Client: The target is the DUF370 domain-containing protein from Eubacteriales.

Target sequence: MFVYLGNDTTVKKDDVIGIFDIEECSVSRITADFLNASQKQGRVVSVSDDMPKAFVVCTDKTYITNVSNSTINKRCADKYS

Starting antibody Fv: VH: QVQLQESGPGLVKPSETLSLTCTVSGFTNDLQLDHWVRQAPGKGLEWLGVIFGNFGETYNTPFTSRLTISVDTSKNQFSLKLSSVTAADTAVYYCARLELGALKHWGQGTLVTVSS VL: EIVLTQSPDFQSVTPKEKVTITCRASQSVGKKLHWYQQKPDQSPKLLIKHASTLQSGIPSRFSGSGSGTDFTLTINSLEAEDAATYYCQQSEDSPRTFGQGTKLEIK

The predicted pose of the binder on its target:
């Protein structure tokens, strides 16, 4: 049970904590502090060199991807159970 | 309150590199979408590109070979370099920050003239 | 790239009249279409985002509508201070693009 984040990157669905639109979250101090701390700890993975659209917070890493949060949410919901 | 201020030389010679810095106050730019937009005298707005912290940047198609946008998070600054300028690059240059999907915060603009 | 075509390019308007400015996109932008006001020698000012969301501090006489390719900015009762150039801008696709602008002047 995996979720495709683009560019050869998949994560376990059960490891996904949250899926966030970068443009809609861009000014949140809490989000900025979290991502900055995660990057300093080496826990951020950039999925693509293309302009990011979403970040996916997982159990031990956070992924920055050019795939939209709506697409990722749809991929998470596309199984019948 | 977020404030943006452009700075850099107002006069640049043809074939040289135009270099501008945008200084941001009131909020850190660790997770920010920062844009450059220009306006030639008497003309409309032209989008140049965007940078998302240290995670990526995208440029308008005519500028992909000449334009570099970069960020210095320790100084709360992001910068524009446009190489091989001509008189067609004479414009007011604006920095802007995206907020919740649209360009909410704009600098005052700085005129850059490309002339011998 | 997505071309935005505004209409009219220029309009001279009597105060208190209703003003309508249109923006047509060359392909669908959904609701990712934003309107800016620019007065002479000033930076652009965001009026409406996502086609119809009026920004804080913007007078309620401004409204926006549309989806897909056809968008409208309306000023219901024009005030003298509304003399400016108005731009639409799309954020659906890269590169971001602006319309060519609509200049409003007061008669």
């Amino acid at each position: 049970m995996f979720v495709y984040l683009g560019n050869d990157t998949t994560v376990k669905k059960d490891d996904v904590i949250g899926i966030f639109d970068i443009e809609e979250c861009s000014v949140s101090r809490i989000t900025a502090d979290f991502l900055n701390a995660s990057q300093k700890q080496g826990r951020v993975v950039s999925v693509s060199d293309d302009m990011p659209k979403a970040f996916v917070v997982c159990t031990d890493k956070t992924y920055i991807t050019n795939v939209s949060n709506s697409t990722i949410n749809k991929r998470c919901a596309d199984k019948y159970s | 309150q977020v404030q943006l201020q452009e700075s850099g030389p107002g006069l640049v010679k043809p074939s040289e590199t135009l270099s501008l810095t945008c200084t941001v106050s009131g909020f850190t730019n660790d997770l920010q979408l920062d844009h450059w937009v220009r306006q030639a005298p008497g003309k409309g707005l032209e989008w140049l590109g965007v940078i998302f912290g240290n995670f990526g940047e995208t440029y308008n198609t005519p500028f992909t070979s000449r334009l570099t946008i970069s960020v210095d998070t320790s100084k709360n600054q992001f910068s524009l370099k446009l190489s091989s300028v001509t008189a067609a690059d004479t414009a007011v240059y604006y920095c802007a920050r995206l907020e919740l999907g649209a360009l909410k915060h704009w600098g005052q603009g700085t005129l850059v003239t490309v002339s011998s | 790239e997505i071309v935005l075509t505004q209409s009219p390019d220029f309009q001279s308007v009597t105060p208190k009249e209703k003003v309508t400015i249109t923006c047509r996109a060359s392909q669908s932008v959904g609701k990712k279409l934003h309107w800016y006001q620019q007065k002479p020698d000033q930076s652009p000012k965001l009026l409406i985002k996502h086609a119809s969301t009026l920004q804080s501090g913007i007078p309620s006489r401004f409204s926006g509508s549309g989806s897909g390719t056809d968008f409208t900015l309306t000023i219901n009762s024009l005030e003298a201070e509304d003399a400016a150039t108005y731009y639409c801008q799309q954020s659906e696709d890269s590169p971001r693009t602006f319309g060519q602008g609509t200049k409003l002047e007061i008669k």

Consultant: Every structure and binding effect here is computed rather than measured.

Client: Numbering sequentially along each chain, with H: for heavy, L: for light and target residues unprefixed, the first step is H:F55S + H:G56W. In CDR-H2, H:F55 rests against Q39, V44 and I64, while H:G56 grazes M51. With only these replacements, would predicted binding remain the same?

Consultant: Yes, roughly, so the parent sequence, our best so far, stays. The serine loses steady contact, while the tryptophan lies against M51 and P52, possibly compensating.

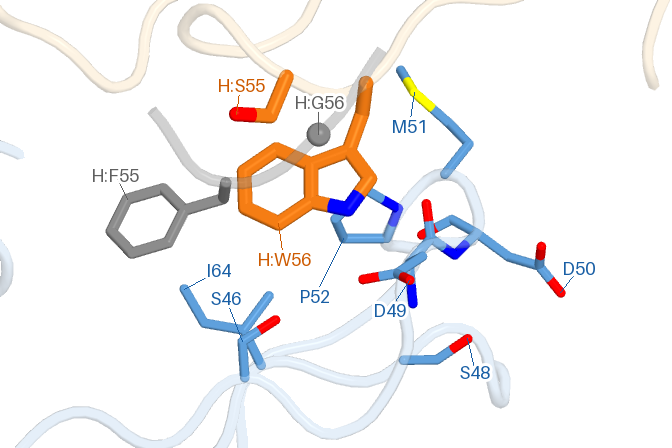
H:F55S + H:G56W near M51, P52 and I64, with old side chains gray, new ones orange and target residues blue. These views use one predicted model apiece and draw its polar contacts as dashes; some don't hold up in repeat predictions, and the text doesn't count them.

Client: H:Q32 in CDR-H1 hydrogen-bonds to the S26 backbone, and H:E57 has no stable contact. Can H:Q32S + H:E57T out-bind the parent sequence in the predictions?

Consultant: No, it ties. The shorter serine loses the bond and the threonine only brushes M51, suggesting that the bond is dispensable.

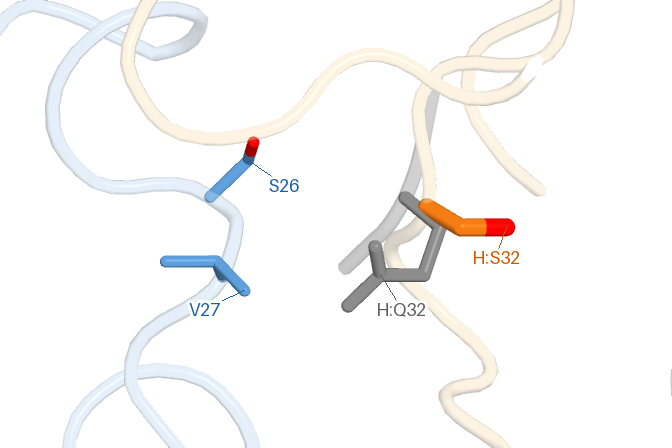
H:Q32S beside S26 and V27.

Client: H:L31 in CDR-H1 sits against T31, A32 and L35. Would predicted binding be better or worse after H:L31F?

Consultant: Far better, and this becomes the parent sequence. The ring meets L35, N36 and Q39, probably covering that helix more fully. Elsewhere, H:F27 gains A32 and the H:L100 backbone hydrogen-bonds to S26, though H:F55 loses Q39.

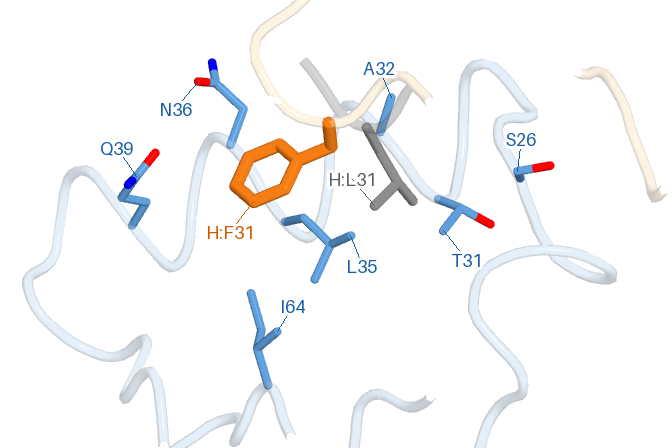
H:L31F among A32, L35, N36 and Q39.

Client: Neighboring H:D30 skims N36 and Q39. Is H:D30P predicted to be a stronger binder than the parent sequence, or a weaker one?

Consultant: Neither; it is about equivalent. Proline skims the same pair, so the carboxylate seems to contribute little.

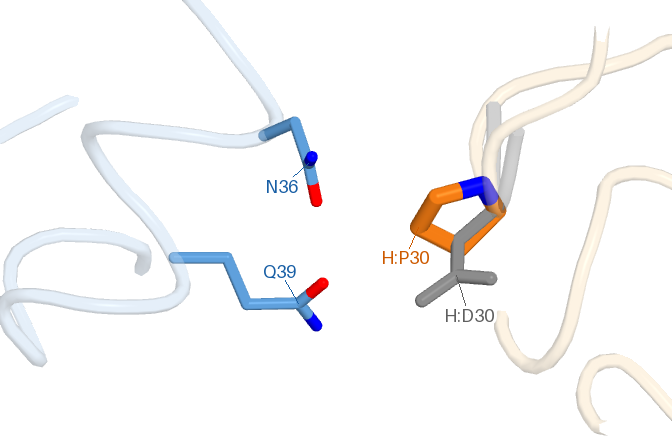
H:D30P near N36 and Q39.

Client: H:L98 in CDR-H3 leans on E23. If H:L98S were the only difference, would computed binding remain the same?

Consultant: Yes, about the same. Serine hydrogen-bonds to E23, perhaps offsetting the lost packing. Other contacts shift both ways: H:F52 gains C25 and I64, for instance, while H:L100 loses a backbone bond with S26.

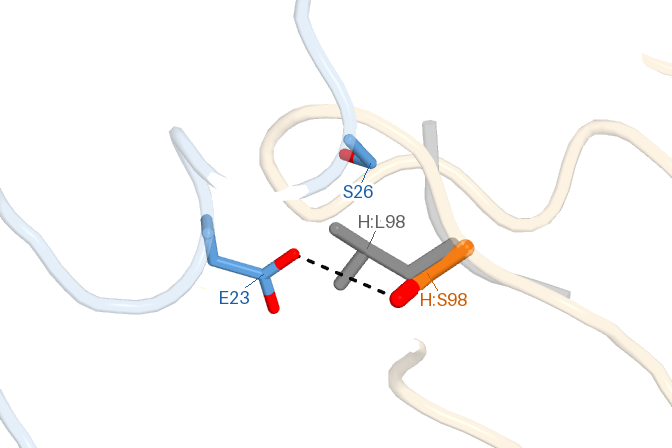
H:L98S beside E23 and S26.

Client: In the same loop, H:L100 contacts C25 and bonds to S26 through its backbone. Can H:L100P be expected to out-bind the parent sequence?

Consultant: No, it ties. Proline, which has no backbone NH, gives up those contacts and settles against E24 and V27, apparently an even exchange.

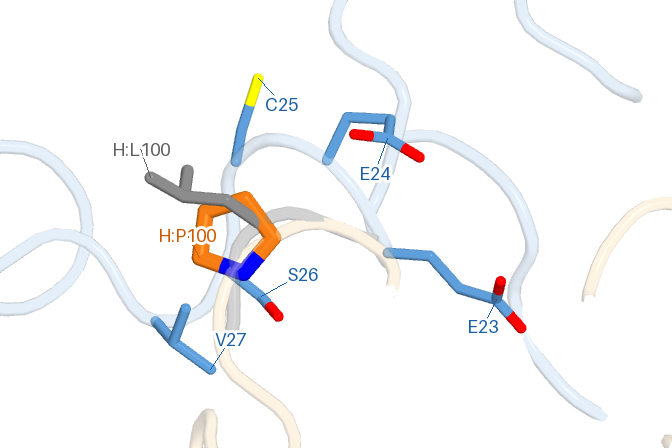
H:L100P alongside E24, C25, S26 and V27.

Client: H:Q32 now rests on V27. Would the antibody be expected to bind better or worse after H:Q32E?

Consultant: Neither, it should be similar. Glutamate only grazes V27, again suggesting that little depends on this side chain.

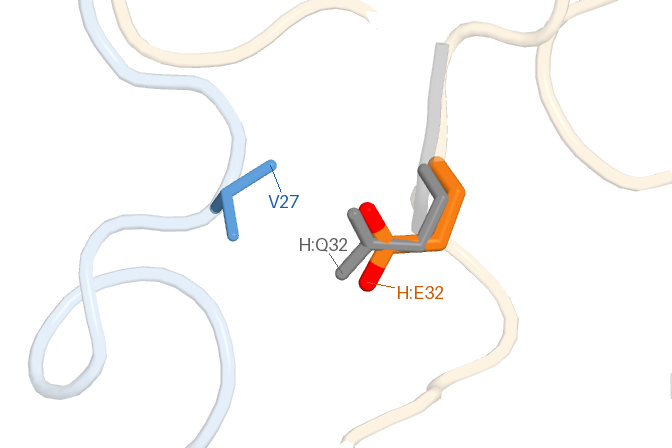
H:Q32E next to V27.

Client: L:R96 in CDR-L3 forms a salt bridge with E23. Which better describes L:R96K in the predictions: a stronger binder or a weaker one?

Consultant: A stronger binder, so it joins H:L31F in the parent sequence. Lysine keeps the salt bridge. Its smaller charged group may fit more comfortably, but the contacts don't explain the gain.

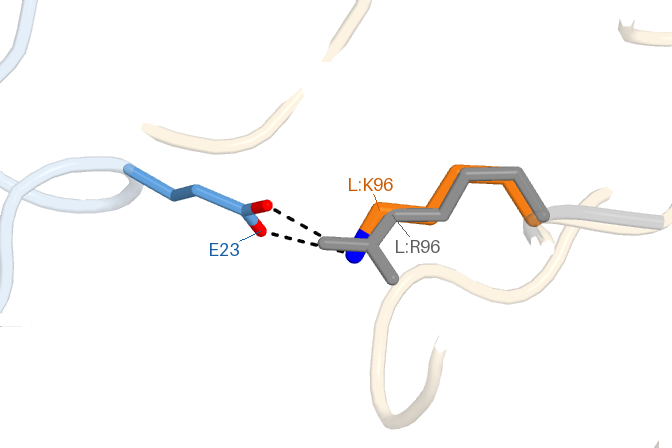
L:R96K beside E23.

Client: H:F31 now touches L35, N36, Q39 and I64. If H:F31V were the only change, would predicted binding hold steady?

Consultant: No, it would decrease. Valine keeps L35 and N36 but loses Q39 and I64. It is probably too short for the site, even with H:F55 picking up Q39 and V44.

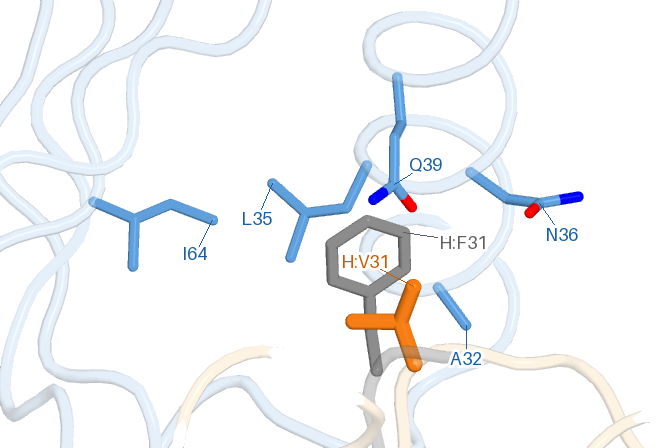
H:F31V among L35, N36, Q39 and I64.

Client: In the parent sequence, H:F55 lies against P52 and I64. Can H:F55N beat its predicted binding?

Consultant: No, it ties. Asparagine keeps both contacts, so a ring seems optional here. Meanwhile, H:N29 gains N36 and H:T58 loses M51.

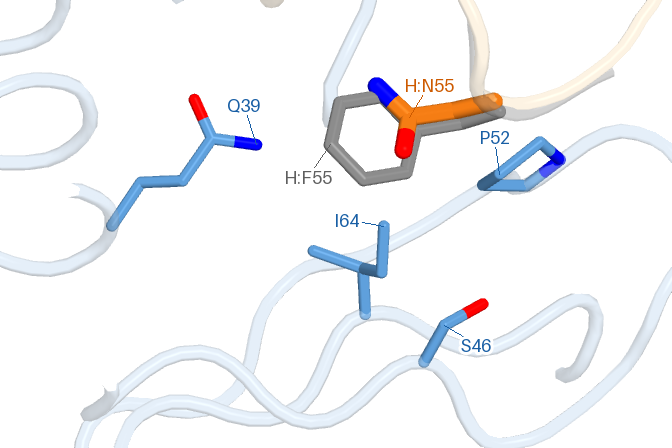
H:F55N near P52 and I64.

Client: Back to H:F31, against L35, N36, Q39 and I64. Would modelled binding be better or worse after H:F31Q?

Consultant: Worse, apparently. Glutamine hydrogen-bonds to Q39 but loses the ring's packing. Although H:N29 gains A32 and H:F55 gains Q39, a polar amide is likely a poor partner for hydrophobic L35 and I64.

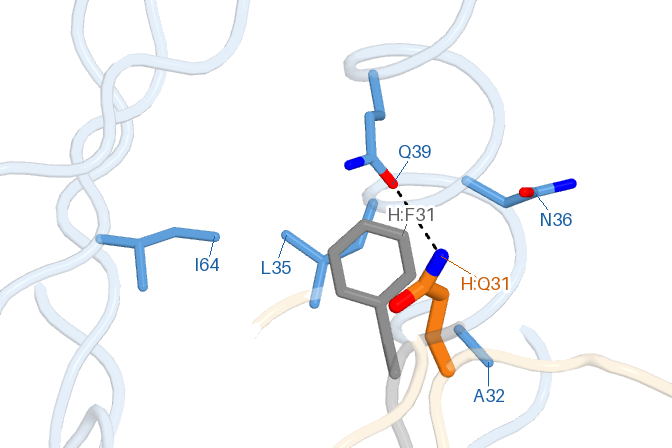
H:F31Q among L35, N36, Q39 and I64.

Client: H:N29 in CDR-H1 brushes A32, and H:T58 in CDR-H2 contacts M51. Is H:N29W + H:T58I a stronger or weaker binder in the predictions?

Consultant: A weaker one. Tryptophan finds no lasting contact, while isoleucine keeps M51. The bulky ring may fit poorly, but neither replacement is tested alone.

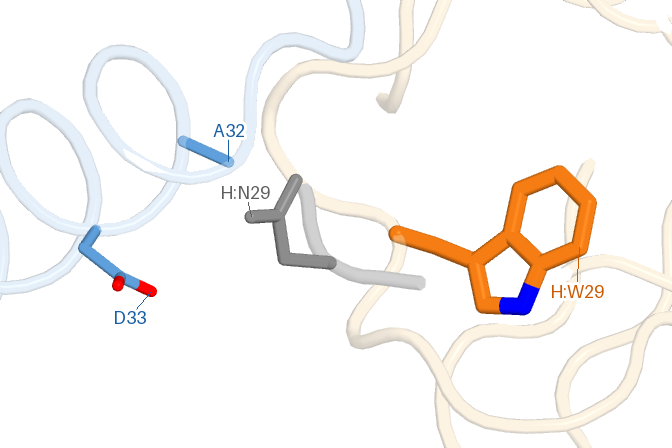
H:N29W near A32 and D33.

Client: H:D30 grazes Q39, and H:F55 touches P52 and I64. With only H:D30I + H:F55Y, would predicted binding remain the same?

Consultant: Yes, roughly. Isoleucine rests on Q39, while tyrosine hydrogen-bonds to Q39 and contacts V44, S46, P52 and I64. Why the added contacts bring no gain is unclear.

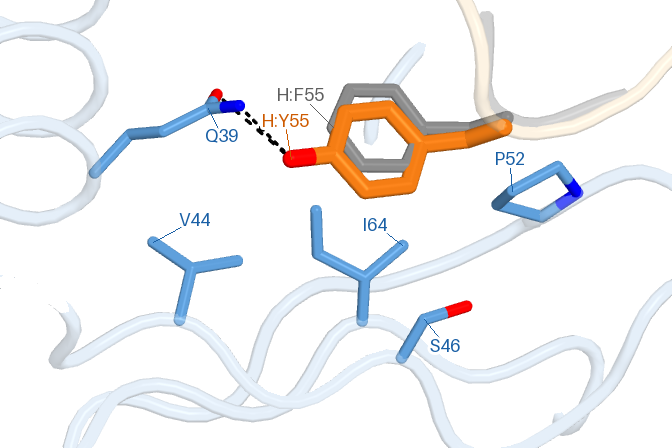
H:F55Y among Q39, V44, S46, P52 and I64.

Client: Starting again from H:D30 near Q39 and H:F55 on P52 and I64, can H:D30Q + H:F55Y out-bind the parent sequence?

Consultant: Yes, it is predicted to, and both are carried forward. Glutamine skims N36 and Q39; tyrosine bonds to Q39 and contacts S46, P52 and I64. Only H:30 differs from the previous variant, so glutamine may suit this polar edge better than isoleucine. Whether it needs the tyrosine is untested.

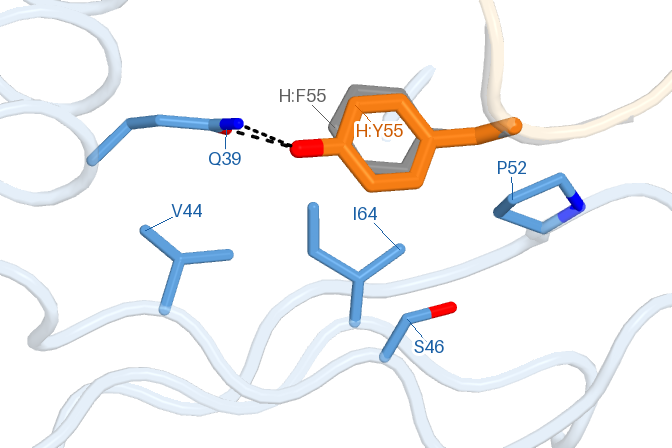
H:F55Y beside Q39, S46, P52 and I64.

Client: H:E99 in CDR-H3 leans on V27. Would computed binding be better or worse after H:E99I?

Consultant: Worse. Isoleucine only brushes S26 and V27, and H:R97 loses V27. Branching near the backbone may disturb the loop's fit.

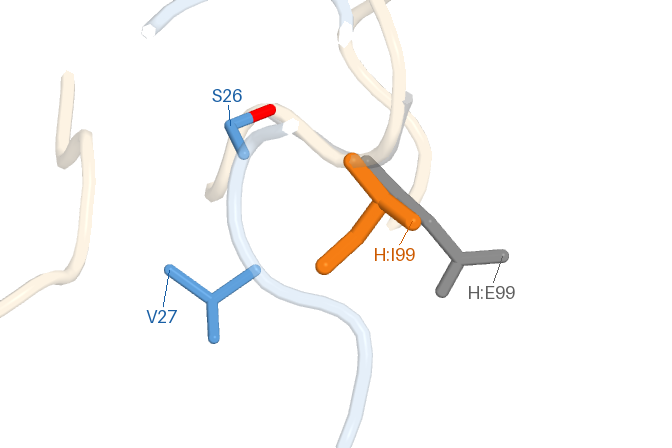
H:E99I near S26 and V27.

Client: H:F52 in CDR-H2 nestles against I22, M51 and P52. Is H:F52W predicted to be stronger or weaker than the parent sequence?

Consultant: Weaker. Tryptophan keeps those contacts and reaches I64, but H:F31 loses I64. The larger ring may crowd H:F31.

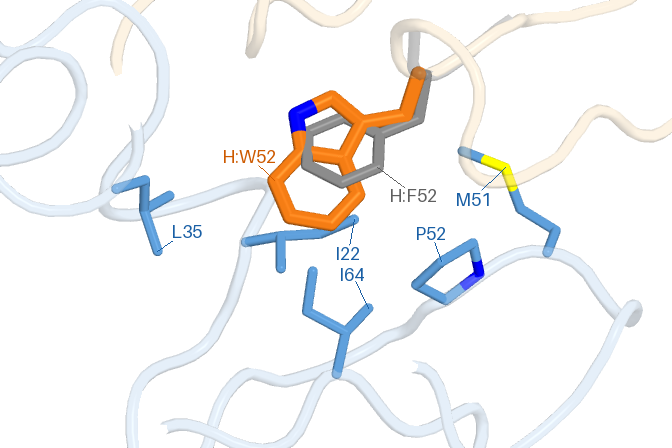
H:F52W among I22, M51, P52 and I64.

Client: Which design ranks best overall?

Consultant: The one carrying H:D30Q + H:L31F + H:F55Y + L:R96K, predicted to bind far better than the start, with a confidently modelled interface.

Its sequence: VH: QVQLQESGPGLVKPSETLSLTCTVSGFTNQFQLDHWVRQAPGKGLEWLGVIFGNYGETYNTPFTSRLTISVDTSKNQFSLKLSSVTAADTAVYYCARLELGALKHWGQGTLVTVSS VL: EIVLTQSPDFQSVTPKEKVTITCRASQSVGKKLHWYQQKPDQSPKLLIKHASTLQSGIPSRFSGSGSGTDFTLTINSLEAEDAATYYCQQSEDSPKTFGQGTKLEIK

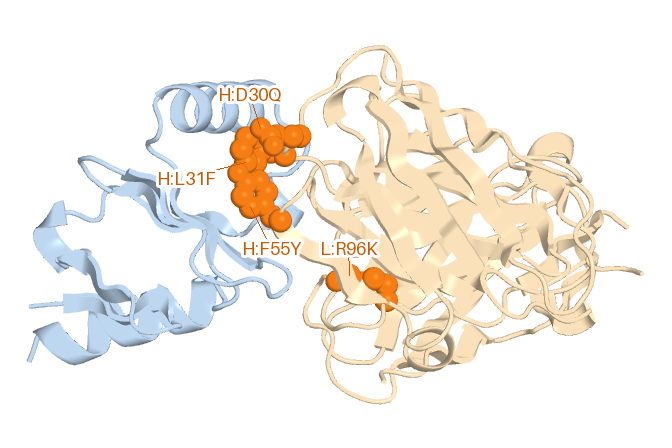
The whole final complex, with the target pale blue, the binder pale orange and side chains that differ from the start as orange spheres.

Client: What does this target want from a binder?

Consultant: The predictions favor phenylalanine at H:31, spanning the L35 helix and I64, and another at H:52, against I22, M51 and P52. They prefer lysine to arginine at L:96, opposite E23, and favor glutamine at H:30 paired with tyrosine at H:55, which bonds to Q39.

In the final model, CDR-H3 also makes backbone bonds with E23 and S26, L:K32 pairs with D21, and L:H50 bonds to E24, though those two light-chain positions go unvaried. H:32, H:98 and H:100 tolerate the replacements tried.

The predictions disfavor smaller or polar side chains at H:31, tryptophan at H:52, isoleucine at H:99, and H:N29W + H:T58I. They appear to reward a close fit more than extra bulk or added contacts.